Q: A tryptophan sits beside a second tryptophan on a helix of this target, a secreted protein. What makes an antibody Fv suit that site?
The target sequence is: MHDEFLCHVTAYGTCGGRRIGVPLGTYRAPTLALALWWLRDRASWIAERLDPHPEAEHFPPSALVPVAATVPDVPTVLRTWCGDARQQELVAEQLAAGRLIRIATSDDTTEYELLAESIDAMRMQRTIPALVVPVA
The starting Fv is: VH: EVQLVESGGGLVQPGGSLRLSCAASGFTISSYGIHWVRQAPGKGLEWVAATLPSLGFSTYADSVKGRFTISADTSKNTAYLQMNSLRAEDTAVYYCARLGFSSSSDGGYWGQGTLVTVSS VL: DIQMTQSPSSLSASVGDRVTITCRASQSIYDFLAWYQQKPGKAPKLLIYSADFLASGVPSRFSGSRSGTDFTLTISSLQPEDFATYYCQQNNFPLTFGQGTKVEIK

Structure prediction before any mutation:
Amino acid sequence: MHDEFLCHVTAYGTCGGRRIGVPLGTYRAPTLALALWWLRDRASWIAERLDPHPEAEHFPPSALVPVAATVPDVPTVLRTWCGDARQQELVAEQLAAGRLIRIATSDDTTEYELLAESIDAMRMQRTIPALVVPVA
Amino acid sequence: EVQLVESGGGLVQPGGSLRLSCAASGFTISSYGIHWVRQAPGKGLEWVAATLPSLGFSTYADSVKGRFTISADTSKNTAYLQMNSLRAEDTAVYYCARLGFSSSSDGGYWGQGTLVTVSS
Amino acid sequence: DIQMTQSPSSLSASVGDRVTITCRASQSIYDFLAWYQQKPGKAPKLLIYSADFLASGVPSRFSGSRSGTDFTLTISSLQPEDFATYYCQQNNFPLTFGQGTKVEIK
């Protein structure tokens, strides 16, 4: 019997001193491979929406100030995770083992969180505690 | 720069088989979802199948499950669609495309199409 | 499966007209929608991705928007080269397309 996987992407910010989550996507993946493909595509989507693109030509050159080394660059972190074959294999193994997978990264204002979990693991008892994947 | 070129279309009898090829250049197919999309004469676009070679994974539209097989040969940078038990309703132009879940890097590249005609 | 209901199926318009095409998803797809243009005998060409992002090289008269599960492609001032068929595509598996909208010369 094939397991299914529930995938979520959420952006968290602060509004009136409260942490507010805005759903960016959900997906019920019929296979492990589709769950992983969806997570990588969503990570790439976040990175692309945040990265400067052709419209950056409308900014003056002086407005393009380098980001301080101590502030995470969300697009770079997510793109690095997508291209890291070892991390992808670890996520696949842990997700197949029934662990809740959480990939999170943030800038000064917004945390982006990608989650995936086995539906069978959820139903049987508790989802095994998530693997916290170090990103950047 | 990024190009996809289909080949292998033609006329085939109902119940017959045909293998389409999608030769890719300007990128390595192992890292991207490669899709087949078809368009019957005078009709709209219909997604057929996809493969992600780096995960060894393929998925199919219900209308072709059990009859079509998508595969890839990463050493040749080429994807394939093996079509078996062909029916008249499979008559269409078949496009190979790099499509994604919403990324510009995944949605902008289509081949020219190859015609498959299934007729007595 | 997610169904995309595209309307209208065809329309006639003059050069300079503002043209609006809509797609409705049968369930939430967030911003996971693309718009394509197709001319006879040619492959589809990506216009809009992620609901409202203009693809590289696409004229600024094209724009996309989303309100819930309703998506809109707008051509602000129709040009002669814009007479074509337009498709929306949602990209959760299985991928599905709208039925298409043929934009014809009045």

A: We can follow the edits, numbering each chain sequentially. All structures and binding effects here are model predictions, not experimental findings.

Q: The starting design has no reliable pose, so the contacts of light-chain F93 in CDR-L3 are unknown. Claim: the F93I mutant binds better. Agree or disagree?

A: Agree, it is predicted to bind better and becomes the running best. Light-chain I93 rests against target L34 and W37 and forms a backbone hydrogen bond with Y27. A compact, branched side chain may fit this hydrophobic patch better than a ring.

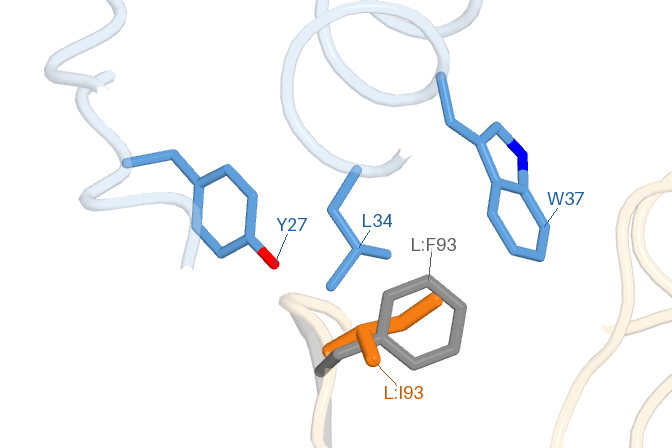
Light-chain F93I by target Y27, L34 and W37, with the old side chain gray, the new orange and the target blue. The close-ups each come from a single predicted structure, whose polar contacts are dashed; the discussion ignores those that don't recur across predictions.

Q: Is light-chain I93L, at that same contact with target Y27, L34 and W37, a stronger binder?

A: No, it is predicted to be far weaker, with no dependable pose. Leucine is similarly hydrophobic but branches farther from the backbone, so shape probably matters.

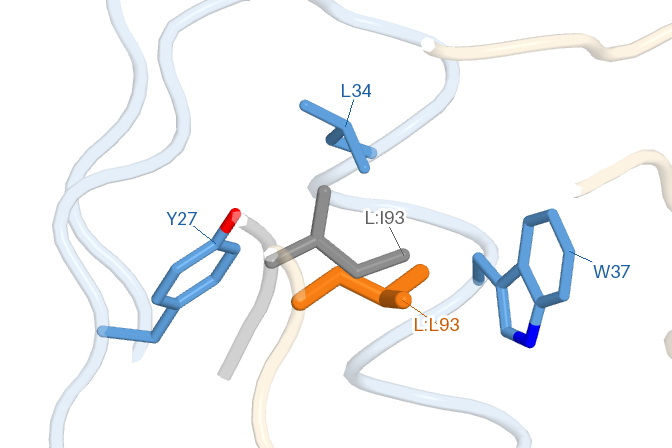
Light-chain I93L by target Y27, L34 and W37.

Q: Light-chain Y30 in CDR-L1 lies along the target strand at P23, L24 and G25. How would Y30S change the interaction?

A: It would weaken it greatly in the prediction, leaving the pose uncertain. Serine presumably cannot cover the strand as the broad ring does.

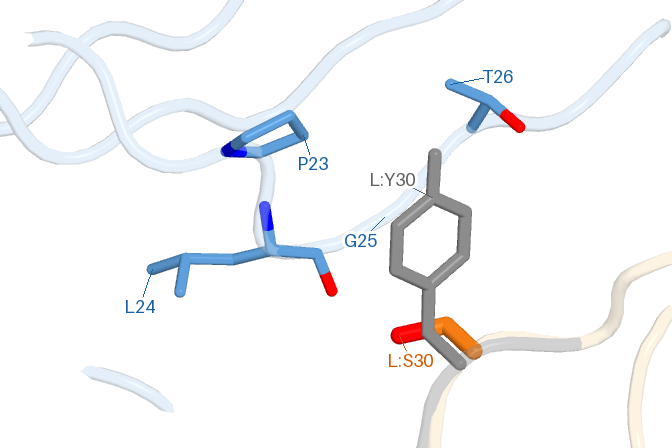
Light-chain Y30S, overlaid on the earlier pose, by target P23 through T26.

Q: In CDR-H2, heavy-chain L52 touches target W37, and heavy-chain L55 touches A33, L36 and W37. Would ordering L52H with L55F give me a better binder?

A: Yes, a better predicted binder, and both edits are kept. Heavy-chain H52 stays on target W37, while heavy-chain F55 meets L36, W37 and R40. Light-chain D31 gains contact with target W45; heavy-chain A50 leaves W37, and heavy-chain S54 loses its hydrogen bond to R40. Rings may suit this helix face, but neither edit can be credited alone.

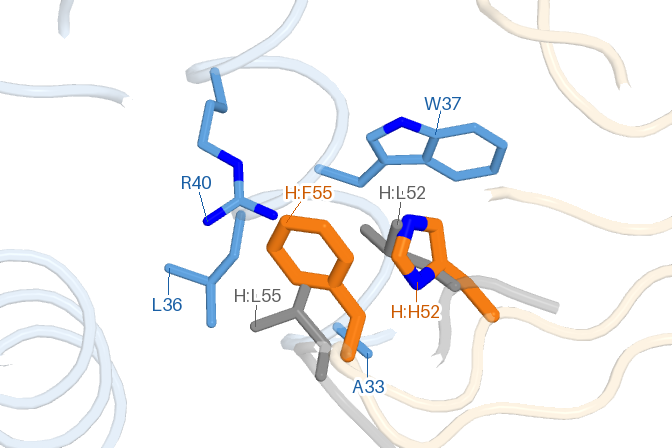
Heavy-chain L52H and L55F by target A33, L36, W37 and R40.

Q: Light-chain D31 in CDR-L1 forms salt bridges with target R42 and R49, besides touching W45. What consequence does D31Y have?

A: Essentially none; predicted binding is unchanged, and the running best stands. Tyrosine keeps the contact with target W45 and gives up the salt bridges, which may be worth little on an exposed surface.

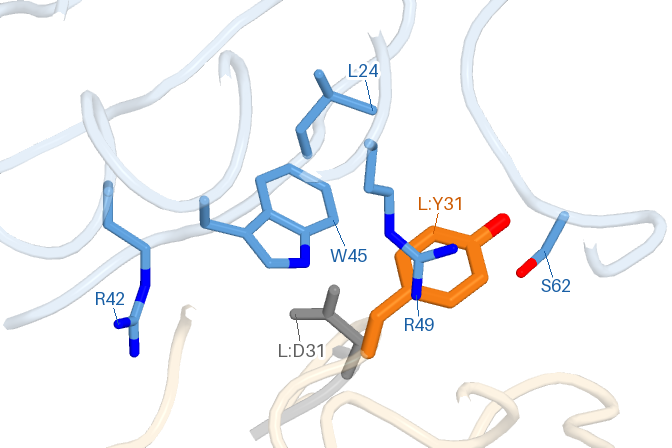
Light-chain D31Y near target R42, W45 and R49.

Q: Heavy-chain L99 in CDR-H3 grazes target W37, and light-chain I93 still meets Y27, L34 and W37. Claim: heavy-chain L99F with light-chain I93L beats the running best. Agree or disagree?

A: Disagree; it is predicted to bind worse. Heavy-chain F99 makes no lasting contact, and light-chain L93 keeps the isoleucine's partners, so the contacts explain little. The earlier I93L result makes leucine the likelier cause.

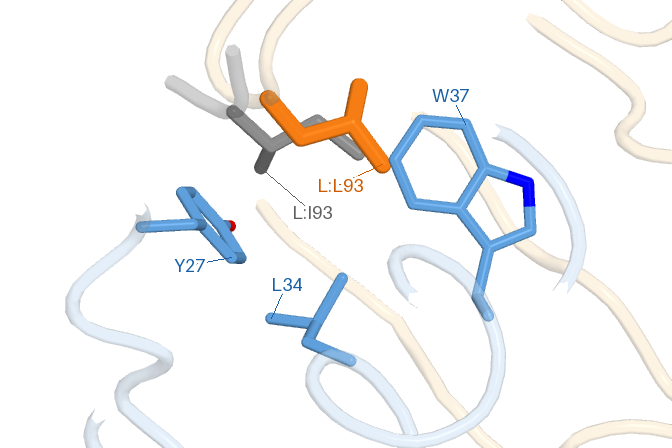
Light-chain I93L, one edit of this pair, by target Y27, L34 and W37.

Q: Heavy-chain G33 in CDR-H1 just brushes target W37. Is G33D a stronger binder?

A: No, far weaker by prediction, with no settled pose. There may be no room for a side chain beside the tryptophan, especially a charged one.

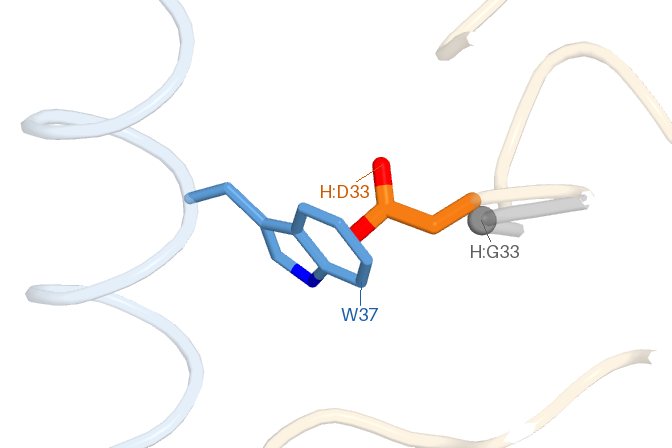
Heavy-chain G33D, overlaid on the earlier pose, by target W37.

Q: Heavy-chain H52 rests on target W37, and light-chain D31 engages R42, W45 and R49. How would heavy-chain H52Y with light-chain D31Y change the interaction?

A: It is expected to weaken it sharply, and the pose becomes unreliable. Since D31Y alone is neutral, suspicion falls on H52Y, whose larger ring may crowd target W37.

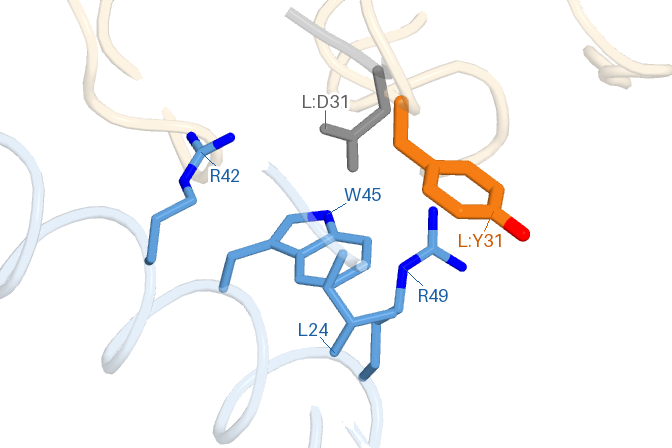
Light-chain D31Y, one edit of this pair, near target R42, W45 and R49.

Q: Light-chain S50 in CDR-L2 has a backbone hydrogen bond with target R49. Would ordering S50Y give me a better binder?

A: No, a much worse one in the model. Tyrosine reaches target W45, but the hydrogen bond disappears and light-chain F53 loses target P60. The bulk probably pushes the loop out of place.

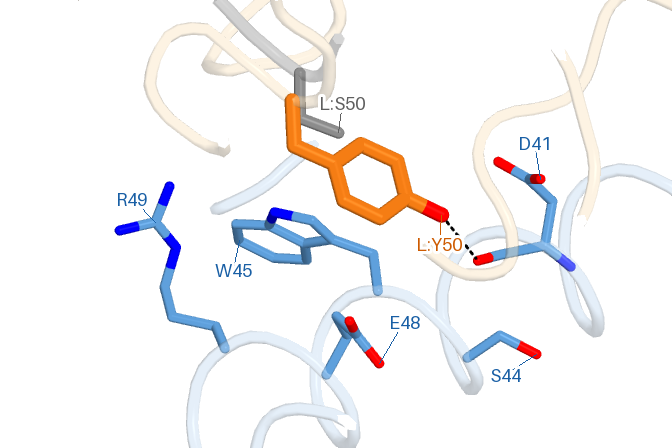
Light-chain S50Y near target W45, E48 and R49.

Q: Heavy-chain F101 in CDR-H3 nestles against target Y27, W37, W38 and D41. What consequence does F101S have?

A: Next to none for predicted binding, and it is not kept. Serine only skims target D41. The contacts do not explain why losing so much packing costs so little.

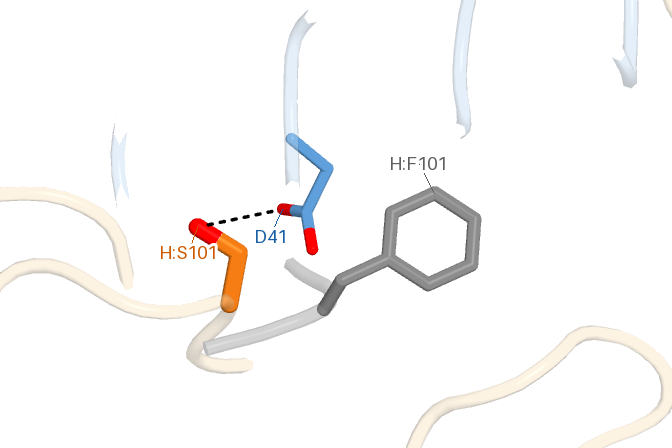
Heavy-chain F101S by target D41, with the old binder overlaid on the new pose.

Q: Light-chain D31 still faces target R42, W45 and R49, while light-chain Y49, in the framework, has no stable contact. Claim: D31R with Y49P is a better binder. Agree or disagree?

A: Disagree; predicted binding is far worse, with no trustworthy pose. Arginine could repel the target's arginines, and proline could distort the framework before CDR-L2. Either might be responsible.

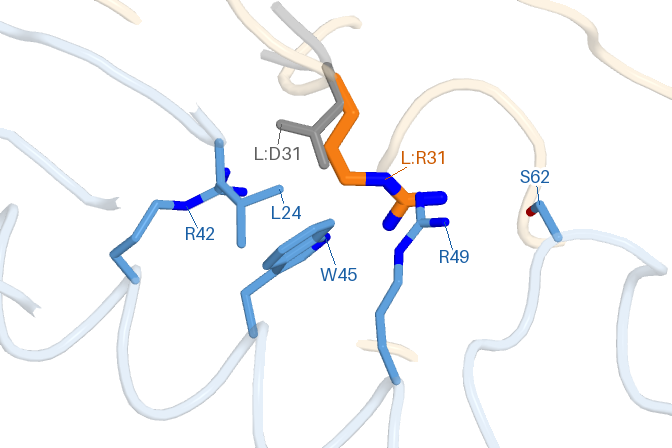
Light-chain D31R, overlaid on the earlier pose, near target R42, W45 and R49.

Q: Light-chain N92 in CDR-L3 leans on target Y27. Is N92Q stronger than the running best?

A: Yes, it is predicted to be stronger and is carried forward. Glutamine keeps that contact and adds a hydrogen bond to target W38, probably because its extra carbon brings the amide within reach.

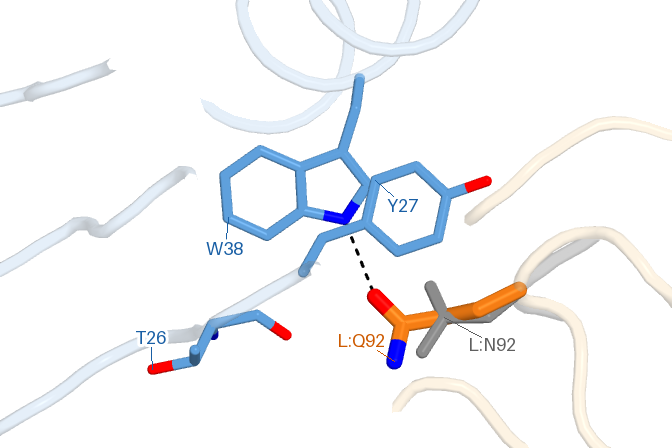
Light-chain N92Q by target T26, Y27 and W38.

Q: Heavy-chain F55 covers target L36, W37 and R40, and heavy-chain L99 grazes W37. How would F55L with L99F change the interaction?

A: It likely wouldn't change predicted binding, so neither is kept. Heavy-chain L55 retains only target W37, heavy-chain F99 still just grazes it, and heavy-chain S103 gains a backbone hydrogen bond with D41. Unless these effects cancel, the ring at heavy-chain 55 seems optional.

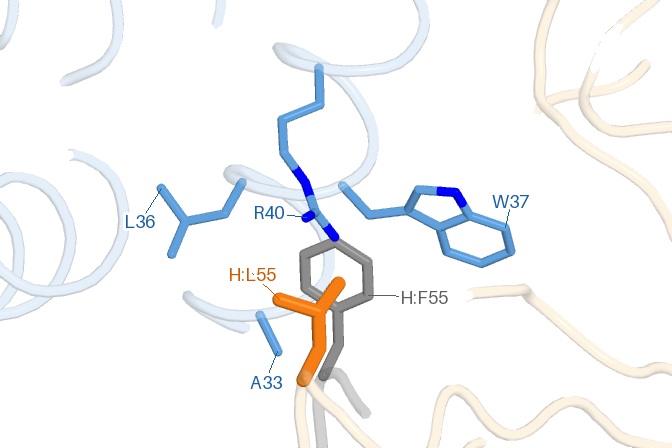
Heavy-chain F55L by target A33, L36, W37 and R40.

Q: Light-chain F53 in CDR-L2 lies against target R49, and light-chain L95 in CDR-L3 makes no lasting target contact. Would ordering F53T with L95F give me a better binder?

A: Yes, a better one by prediction, and the pair joins the running best. Light-chain T53 hydrogen-bonds to target R49 and touches F59, while light-chain D31 loses its salt bridge to R49. Light-chain F95 remains off the target. A small hydroxyl plausibly suits the arginine, though F95 could help indirectly.

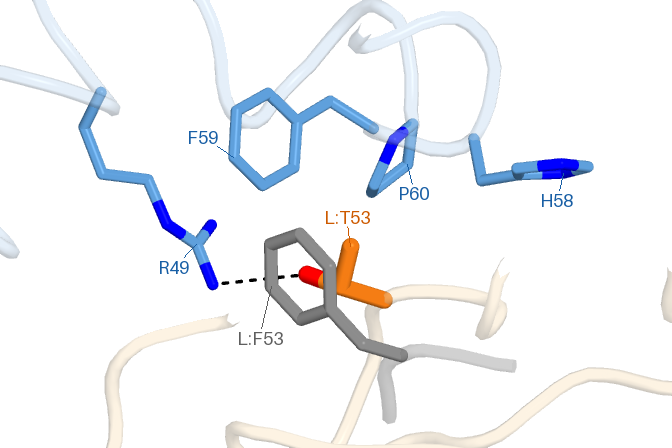
Light-chain F53T by target R49, H58, F59 and P60.

Q: Heavy-chain D106 in CDR-H3 sits near target D41, another negative charge. What consequence does D106S have?

A: None to speak of in predicted binding, so aspartate stays. The serine makes no stable contact, although heavy-chain S103 now touches target S44 and light-chain S50 hydrogen-bonds to W45. The repulsion is presumably mild.

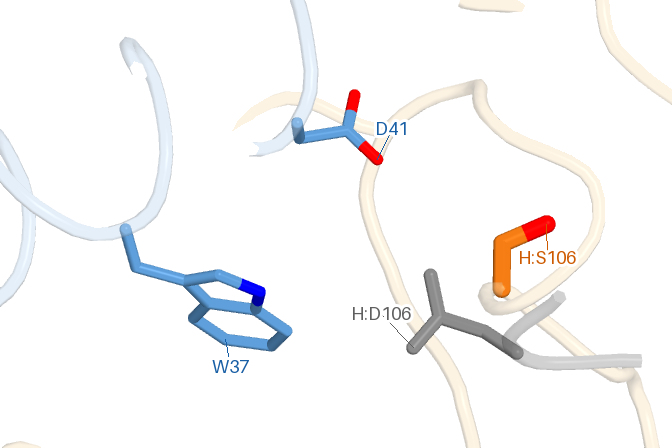
Heavy-chain D106S near target W37 and D41.

Q: Heavy-chain S105, also in CDR-H3, has no consistent target contact. Claim: S105A is a better binder. Agree or disagree?

A: Disagree; it is predicted to be about equal and is not kept. Alanine scarcely reaches target E48, suggesting a peripheral position.

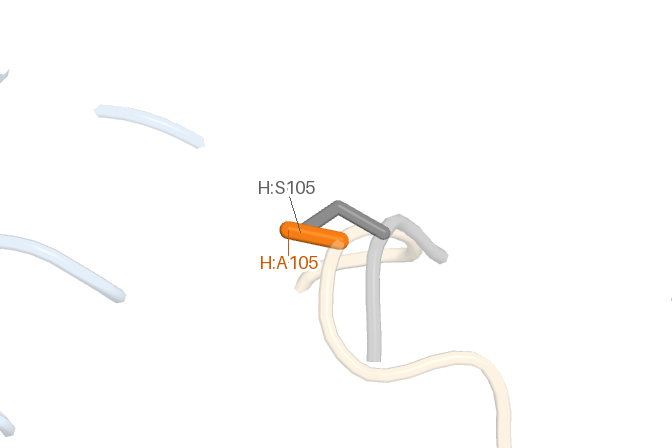
Heavy-chain S105A, with no target residue close enough to draw.

Q: Heavy-chain F101 meets target Y27, W37, W38 and D41, and light-chain I93 meets Y27, L34 and W37. Is heavy-chain F101L with light-chain I93T a stronger binder?

A: No, it is predicted to be far weaker. The leucine loses target Y27, and the threonine only brushes its partners. Light-chain Y30 and Q92 lose hydrogen bonds to target T26 and W38, respectively, and new contacts with W45 and E48 do not compensate. Since heavy-chain 101 tolerated serine earlier, the smaller, polar threonine on the hydrophobic patch is the likelier cause.

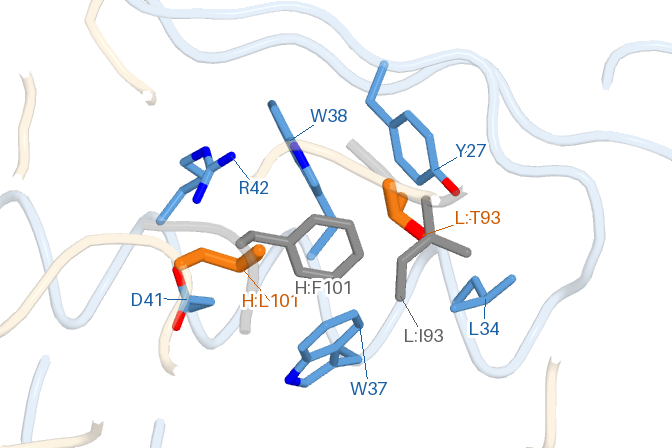
Heavy-chain F101L and light-chain I93T near target Y27, L34, W37, W38 and D41.

Q: Which design is best overall?

A: The one carrying heavy-chain L52H and L55F with light-chain F53T, N92Q, F93I and L95F. It has a confident modelled interface and is predicted to bind far better than the start.
Its sequence is: VH: EVQLVESGGGLVQPGGSLRLSCAASGFTISSYGIHWVRQAPGKGLEWVAATHPSFGFSTYADSVKGRFTISADTSKNTAYLQMNSLRAEDTAVYYCARLGFSSSSDGGYWGQGTLVTVSS VL: DIQMTQSPSSLSASVGDRVTITCRASQSIYDFLAWYQQKPGKAPKLLIYSADTLASGVPSRFSGSRSGTDFTLTISSLQPEDFATYYCQQNQIPFTFGQGTKVEIK

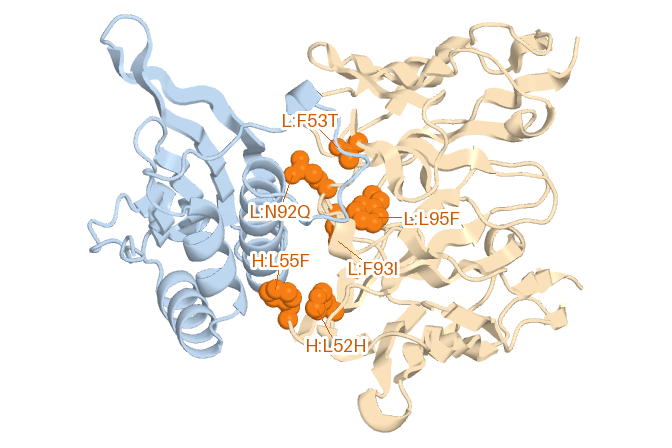
The final complex, with the target pale blue, the binder pale orange and changed side chains as orange spheres.

Q: What does this target want from a binder?

A: The predictions favor closely fitted packing around target L34 and W37, with isoleucine at light-chain 93 and the CDR-H2 rings of heavy-chain H52, F55 and F57. They favor tyrosine at light-chain 30 along the target strand, glutamine at light-chain 92 reaching target W38, and probably threonine at light-chain 53 for R49. Heavy-chain S102 and S103 hydrogen-bond to target D41, though neither is tested by an edit.

They favor keeping heavy-chain 33 and light-chain 50 small, and avoiding phenylalanine, leucine and probably threonine at light-chain 93. Tyrosine at heavy-chain 52 looks risky, as does light-chain D31R with Y49P. Light-chain D31Y and heavy-chain F101S, S105A and D106S change little, so even a salt bridge or a well-packed ring can be dispensable here.